The target was a putative transcriptional regulator from Rhodobacterales, with the sequence: MTQKTSDIFIGIGARLAITRNETGLSQTDMAKEIGVSLRAYHSYEKGERGLPIEALVLLEEKFSVDVNWILLGSKAARVEHDIDALEEFETSLDRFLVEQGIRIKSEKRGAIVGRWYRSLTDGKEVPIEDVHTWIELLKE

The starting design was a 65-residue minibinder, with the sequence: MSEQEKFIEEMREVAEEVKEKNPKAAEQAKDLENLADDYESGEVRPEYAGIVGANSMIVLRKYLQ

Predicted starting complex, target first:
Amino acid sequence: MTQKTSDIFIGIGARLAITRNETGLSQTDMAKEIGVSLRAYHSYEKGERGLPIEALVLLEEKFSVDVNWILLGSKAARVEHDIDALEEFETSLDRFLVEQGIRIKSEKRGAIVGRWYRSLTDGKEVPIEDVHTWIELLKE
Amino acid sequence: MSEQEKFIEEMREVAEEVKEKNPKAAEQAKDLENLADDYESGEVRPEYAGIVGANSMIVLRKYLQ
Repeated sequence: MTQKTSDIFIGIGARLAITRNETGLSQTDMAKEIGVSLRAYHSYEKGERGLPIEALVLLEEKFSVDVNWILLGSKAARVEHDIDALEEFETSLDRFLVEQGIRIKSEKRGAIVGRWYRSLTDGKEVPIEDVHTWIELLKE
Repeated sequence: MSEQEKFIEEMREVAEEVKEKNPKAAEQAKDLENLADDYESGEVRPEYAGIVGANSMIVLRKYLQ
């Protein structure tokens, strides 16, 4: 197991343990609920092994747990990164509009920001040239 | 006493008190005792023990109210 893979499993294991604590179940009881041996369950929480996909499905079905959080960690960390990117985008957008003497209505500016954000969350960084094209289509 | 030793002692105190006052939570308290033992022996990372231990103590202390 590589060091990076071990760190991933340790994070998943800790979040699994936190999730179990919130259900009020012991390790023994949770192992029964997701259909694994207690020994296997201990290894998942300690990050010695990756949690099986089947166990994740049962966790979601039986306890409505946040599987994305178990796998990927805090939404707050992702949101903070997105906020920084949004601030940079808003600053660049405002600078462009002022430099070009362009005025757009608040709701259209909001649409530009929303379209940009959707592209960012889809894993696509949008070139500023594409944004300029959107602005030309929306001005009036 | 080191910060590690204080934390381990706190985990053990919470677990023991929960076992005494709420036998229905005894297995959860035992899990916390096992975590304290694993932290003391170095079997788990300090970051893991800190996060999971603190969360477990918050949940288990509700059984003491």

The site comprised a target helix bearing Ile10, Ala14, Ala17, Ile18, Asn21 and Glu22, the following loop from Gly24 to Ser26, and a patch around Glu45 and Lys46. Helix 3 of the binder lay along the target helix, while helix 2 met the loop and formed salt bridges with the target's Arg20 and Lys46. The binder loop between these helices reached Asp7 and Lys46 of the target.

All structures and outcomes were computed, so the rankings describe the predicted quality of the interface and were never tested by experiment. Each trial introduced a mutation into the best design so far, termed the parent, and was judged against it.

In the first trial, E27Y ranked lower than the parent. Glu27, on binder helix 2, had formed a hydrogen bond with the target's Ser26 while lying near the similarly charged Asp29. Tyrosine removed that charge but added a bulky ring, and the variant could not be placed on the target with confidence.

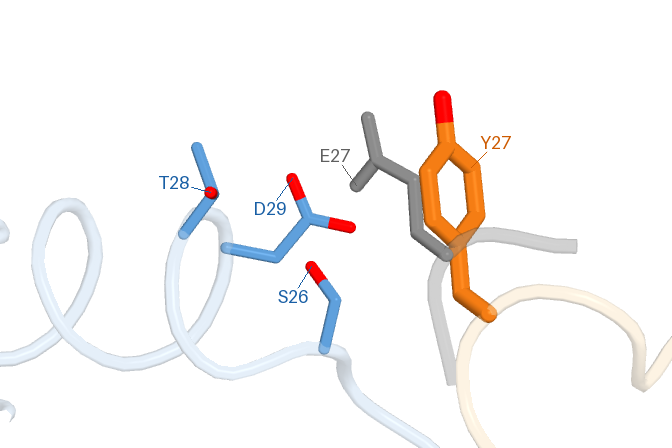
E27Y beside Ser26, Thr28 and Asp29, with the old side chain in gray, the new one in orange and the target residues in blue. These views use one predicted model apiece and draw its polar contacts as dashes; the description keeps to bonds found in a majority of the models.

N55W, on helix 3, was expected to hurt binding. The binder's Asn55 had rested against the target's Ile18 and hydrogen-bonded to Asn21 and Glu22. No reliable pose emerged with tryptophan, whose large ring probably could not reproduce the bonding of a compact amide.

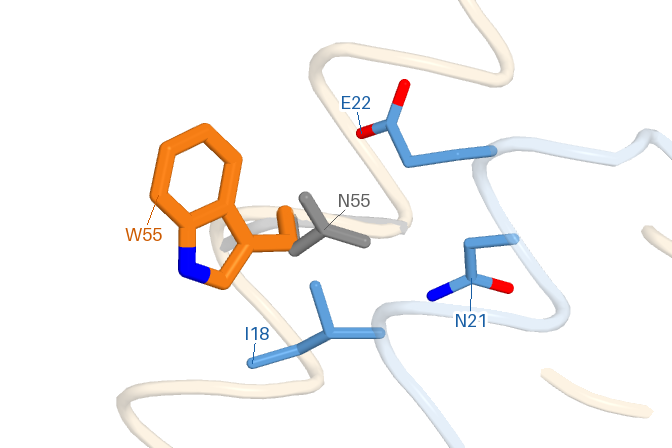
N55W laid onto the parent's pose, with target residues Ile18, Asn21 and Glu22.

The charge reversal E43R lowered the ranking. From the binder loop, Glu43 had made a salt bridge with the target's Lys46, although it also lay near Glu48. Arginine left the binding mode uncertain, suggesting that pairing with the lysine mattered more than relieving repulsion from the glutamate.

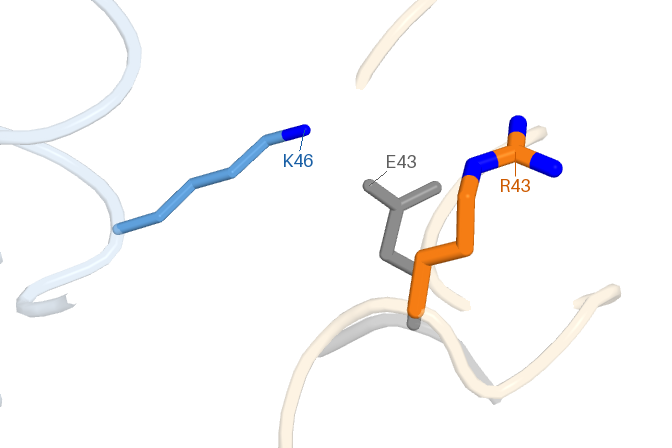
E43R and the target's Lys46.

With D31L, the design ranked below the parent. Asp31 of binder helix 2 had formed a salt bridge with the target's Arg20, packed against Ser26 and Gln27, and accepted a hydrogen bond from the Gln27 backbone. Leucine could supply neither polar interaction, which may explain why no convincing complex was modelled.

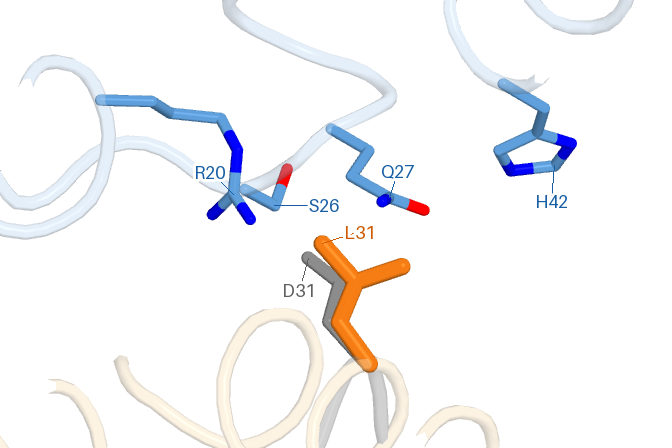
D31L superimposed on the parent's pose, among target residues Arg20, Ser26, Gln27 and His42.

The next mutation, N55Y, ranked lower. Like tryptophan, tyrosine gave no dependable pose. Its hydroxyl can form hydrogen bonds, but at the end of a rigid ring it was presumably ill placed to engage the target's Asn21 and Glu22 as asparagine had.

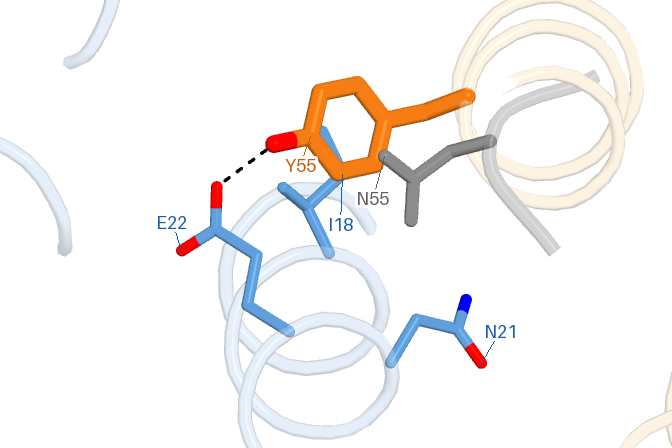
N55Y with the target's Ile18, Asn21 and Glu22.

Y48N was expected to hurt the interaction. On binder helix 3, Tyr48 had lain against the target's Ala14 and Glu45 and hydrogen-bonded to the Glu45 backbone. Asparagine was probably too short to do both jobs, and the position of the binder became uncertain.

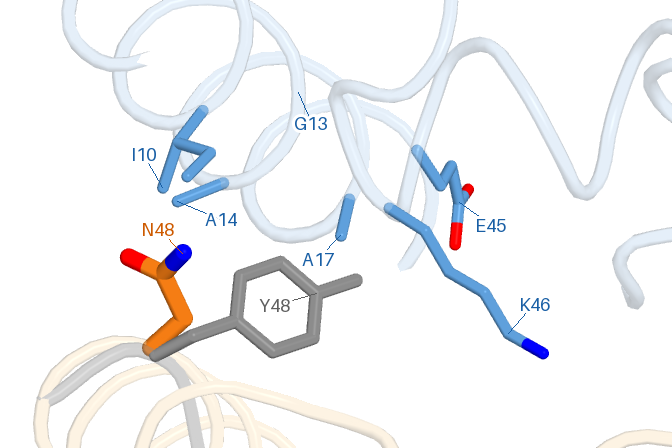
Y48N laid onto the parent's pose, near target residues including Ile10, Ala14, Glu45 and Lys46.

I58K ranked higher and became the new parent. Neither isoleucine nor lysine at this helix 3 position made a consistent contact with the target, so the contacts did not explain the gain. A charged side chain may simply have suited this part of the binder better.

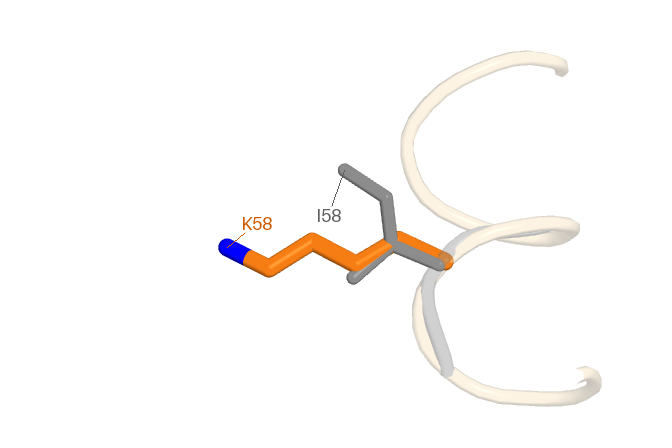
I58K on the binder, with no target residue near enough to be drawn.

On this background, E27R ranked lower. Arginine packed against the target's Ser26 and formed a salt bridge with Asp29, but it lacked the glutamate's hydrogen bond to Ser26 and brought positive charge close to the target's Lys32. These costs, perhaps with its greater length, apparently outweighed the new ion pair.

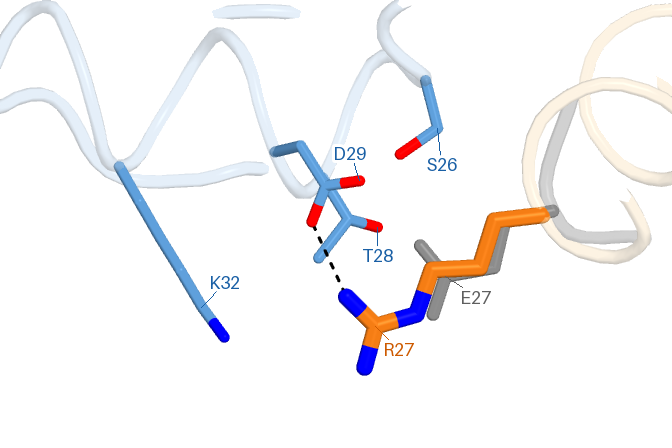
E27R among target residues Ser26, Thr28, Asp29 and Lys32.

Q28I was expected to hurt binding severely. In the parent, Gln28 of helix 2 had touched the target's Ser26 and hydrogen-bonded to the backbone of Gly24. The variant had no trustworthy pose, plausibly because a branched hydrocarbon offered nothing to the polar backbone of this loop.

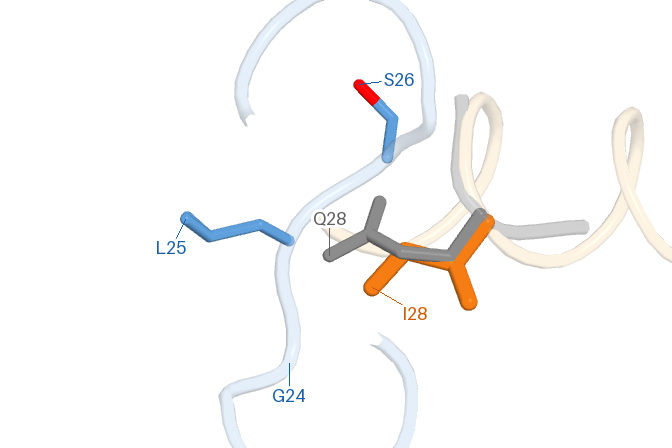
Q28I beside the target's Gly24, Leu25 and Ser26.

V52Y ranked far below the parent. Val52, on binder helix 3, had fitted against the target's Ala14 and Ala17, whose small side chains allow helices to approach closely. Tyrosine probably demanded too much room there, and the complex could not be modelled reliably.

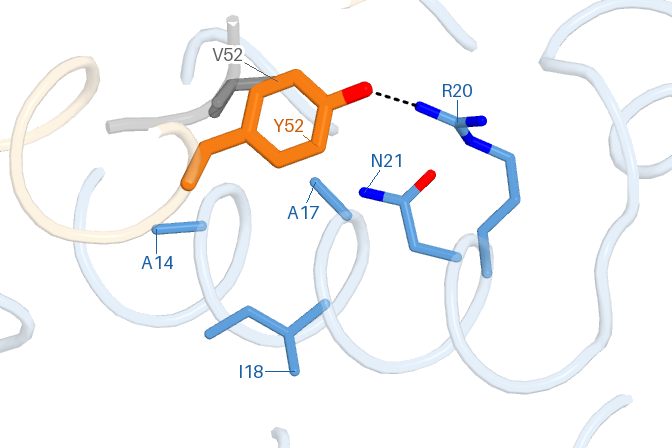
V52Y with target residues Ala14, Ala17, Ile18, Arg20 and Asn21.

The ranking fell steeply with D38Y. Asp38 of binder helix 2 had joined Glu43 in pairing with the target's Lys46. A neutral ring could not preserve that salt bridge, and the lack of a well-defined pose suggested that the lysine was best served by both acidic partners.

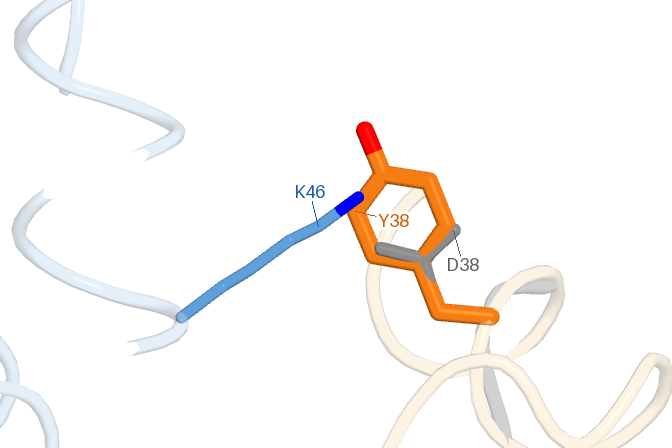
D38Y superimposed on the parent's pose, next to the target's Lys46.

D31S was expected to hurt considerably. Serine remained small and polar, but it lacked the charge with which Asp31 had engaged the target's Arg20 and had less reach toward the Gln27 backbone. No secure placement was found, implying that polarity alone was insufficient.

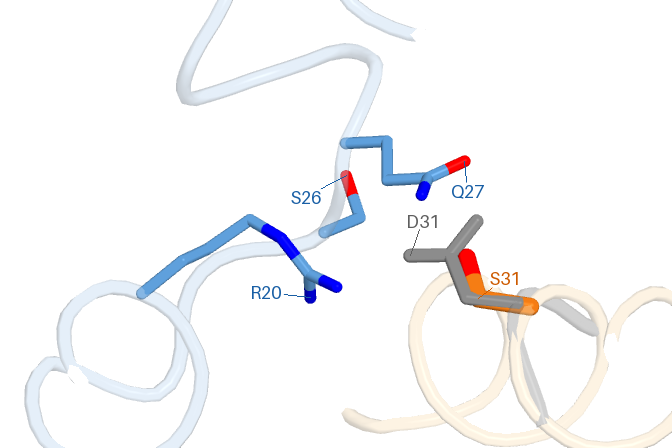
D31S laid onto the parent's pose, with target residues Arg20, Ser26 and Gln27.

At the same position, D31H ranked much lower and again left the pose unresolved. Histidine can accept a hydrogen bond but offers no negative charge to the target's Arg20. Taken with leucine and serine, it pointed to the carboxylate as the important feature of the binder's Asp31.

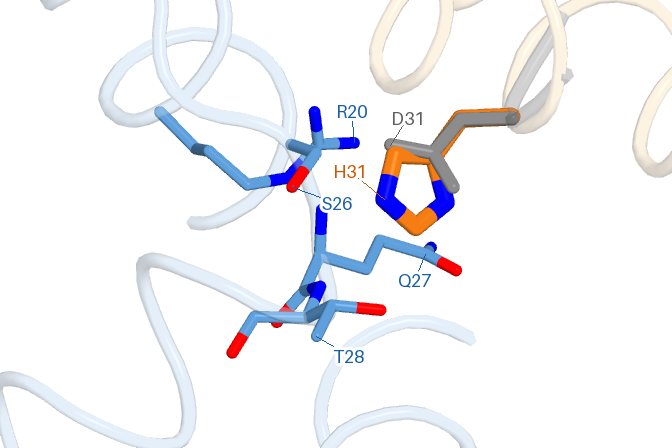
D31H overlaid on the parent's pose, near the target's Arg20, Ser26, Gln27 and Thr28.

Y63K ranked far higher and was carried forward with I58K. Both tyrosine and lysine, near the end of binder helix 3, only grazed the target's Gly24, so direct contacts did not account for so large a change. The benefit may have arisen within the binder, since lysine favors helices and tolerates solvent well.

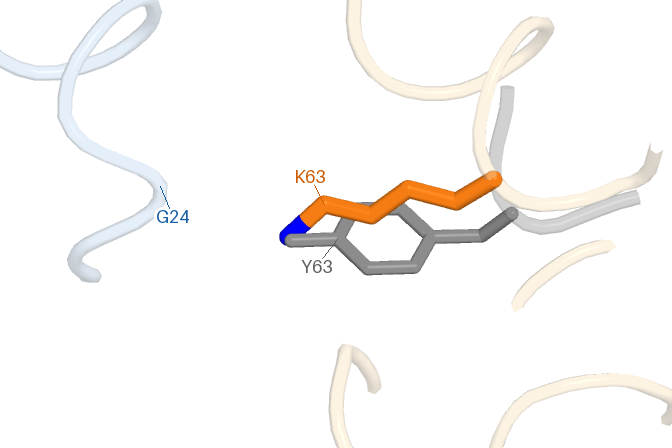
Y63K and the target's Gly24.

R45L left the ranking essentially unchanged and was not retained. Arg45, in the binder loop, had formed a salt bridge with the target's Asp7 and leaned on Ile10, whereas leucine made no lasting contact. This ion pair therefore seemed more dispensable than those involving the target's Arg20 and Lys46.

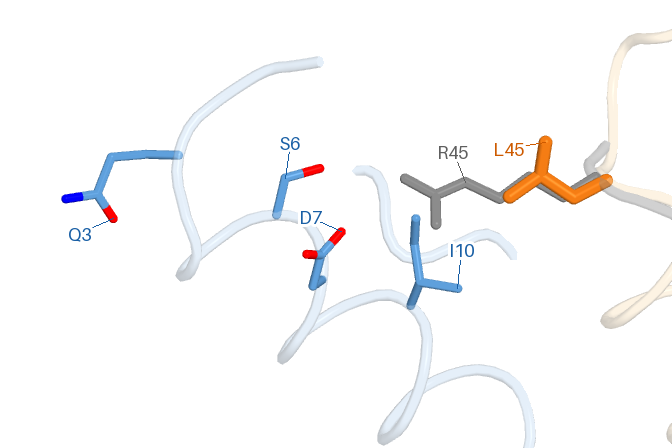
R45L with target residues Gln3, Ser6, Asp7 and Ile10.

I51F ranked about level with the parent, which was kept. Ile51 of binder helix 3 had only brushed the target's Ile18, while phenylalanine packed against both Ala14 and Ile18. However, the binder's Tyr48 lost a contact with the target's Lys46, and the two effects may have cancelled.

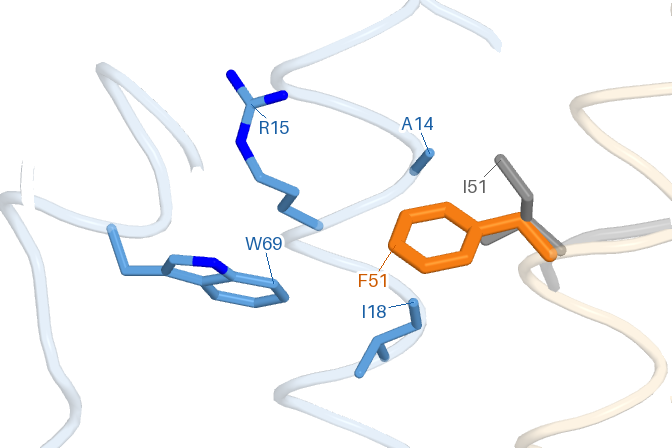
I51F among the target's Ala14, Arg15, Ile18 and Trp69.

E27G was expected to help, and it joined the two lysines in the parent. Glycine gave up the hydrogen bond to the target's Ser26, keeping only marginal contact, but removed the negative charge near Asp29. Because tyrosine and arginine had also removed that charge and ranked lower, albeit in earlier parents, the advantage probably lay in doing so without adding bulk.

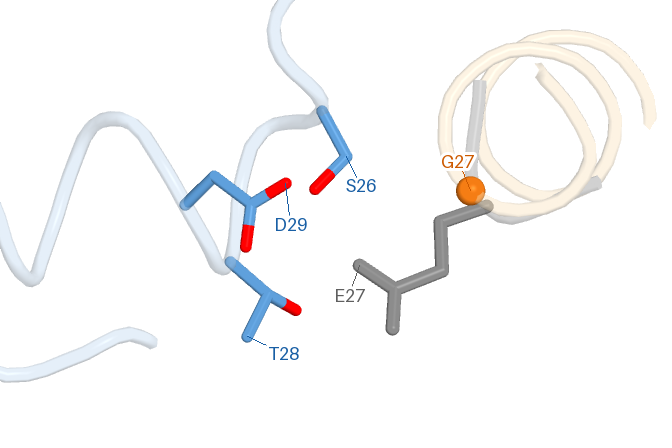
E27G beside target residues Ser26, Thr28 and Asp29.

Repeated in this parent, V52Y ranked far lower. This time a pose was obtained, in which tyrosine kept contact with the target's Ala17 and hydrogen-bonded to Arg20 but no longer packed on Ala14. The binder's Asn55 lost its hydrogen bond to the target's Asn21, while binder Gln28 gained one to that residue and binder Val44 met the target's Lys46. The ring appeared to disturb the close fit of helix 3 more than the new contacts could repay.

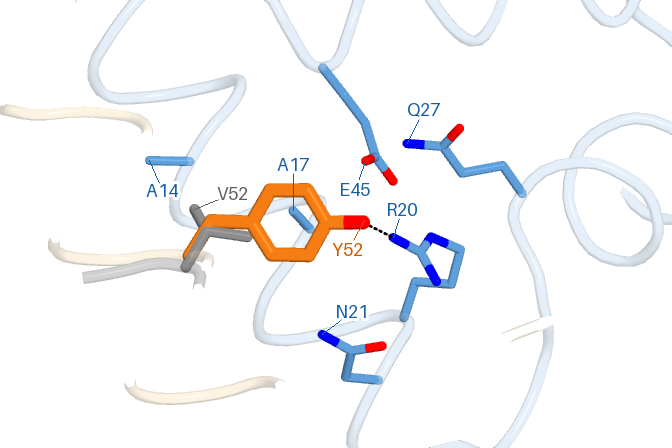
V52Y with the target's Ala14, Ala17, Arg20, Asn21, Gln27 and Glu45.

The best design overall was E27G+I58K+Y63K, which ranked far higher than the start and had a confidently predicted interface. Its sequence was: MSEQEKFIEEMREVAEEVKEKNPKAAGQAKDLENLADDYESGEVRPEYAGIVGANSMKVLRKKLQ

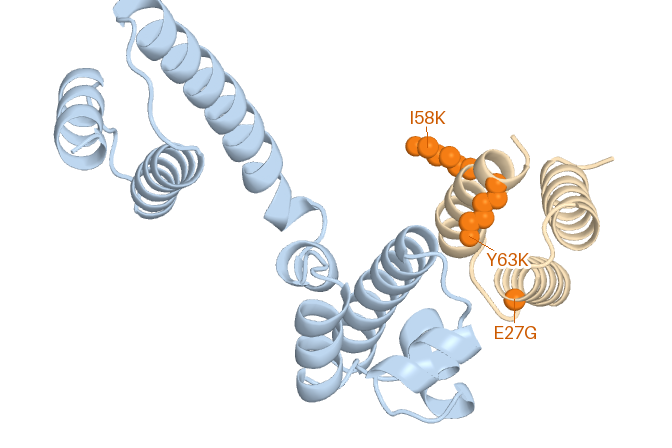
The whole final complex, with the target in pale blue, the binder in pale orange and the mutations E27G+I58K+Y63K as orange spheres.

Taken together, the predictions favored a binder that met the target's basic residues with carboxylates: Asp31 for Arg20 and the Gln27 backbone, and Asp38 and Glu43 for Lys46. They also favored two amides, with Asn55 bonding to the target's Asn21 and Glu22, and Gln28, in the final model, bonding to the Asn21 backbone while resting on Gly24 and Leu25. Packing was best served by a compact Val52 against the target's Ala14 and Ala17, and by Tyr48, which was long enough to cover Ala14 and reach the Glu45 backbone. Binder positions 45 and 51 were more permissive, each accepting the hydrophobic replacement tried.

Around this core, the predictions preferred glycine at binder position 27 and lysine over the original hydrophobic residues at 58 and 63, although none of these added a substantial contact. The changes to avoid, on this computed evidence, were large side chains at 27, aromatic rings at 52 or 55, a nonpolar residue at 28, a short one at 48, and loss of the negative charge at 31, 38 or 43.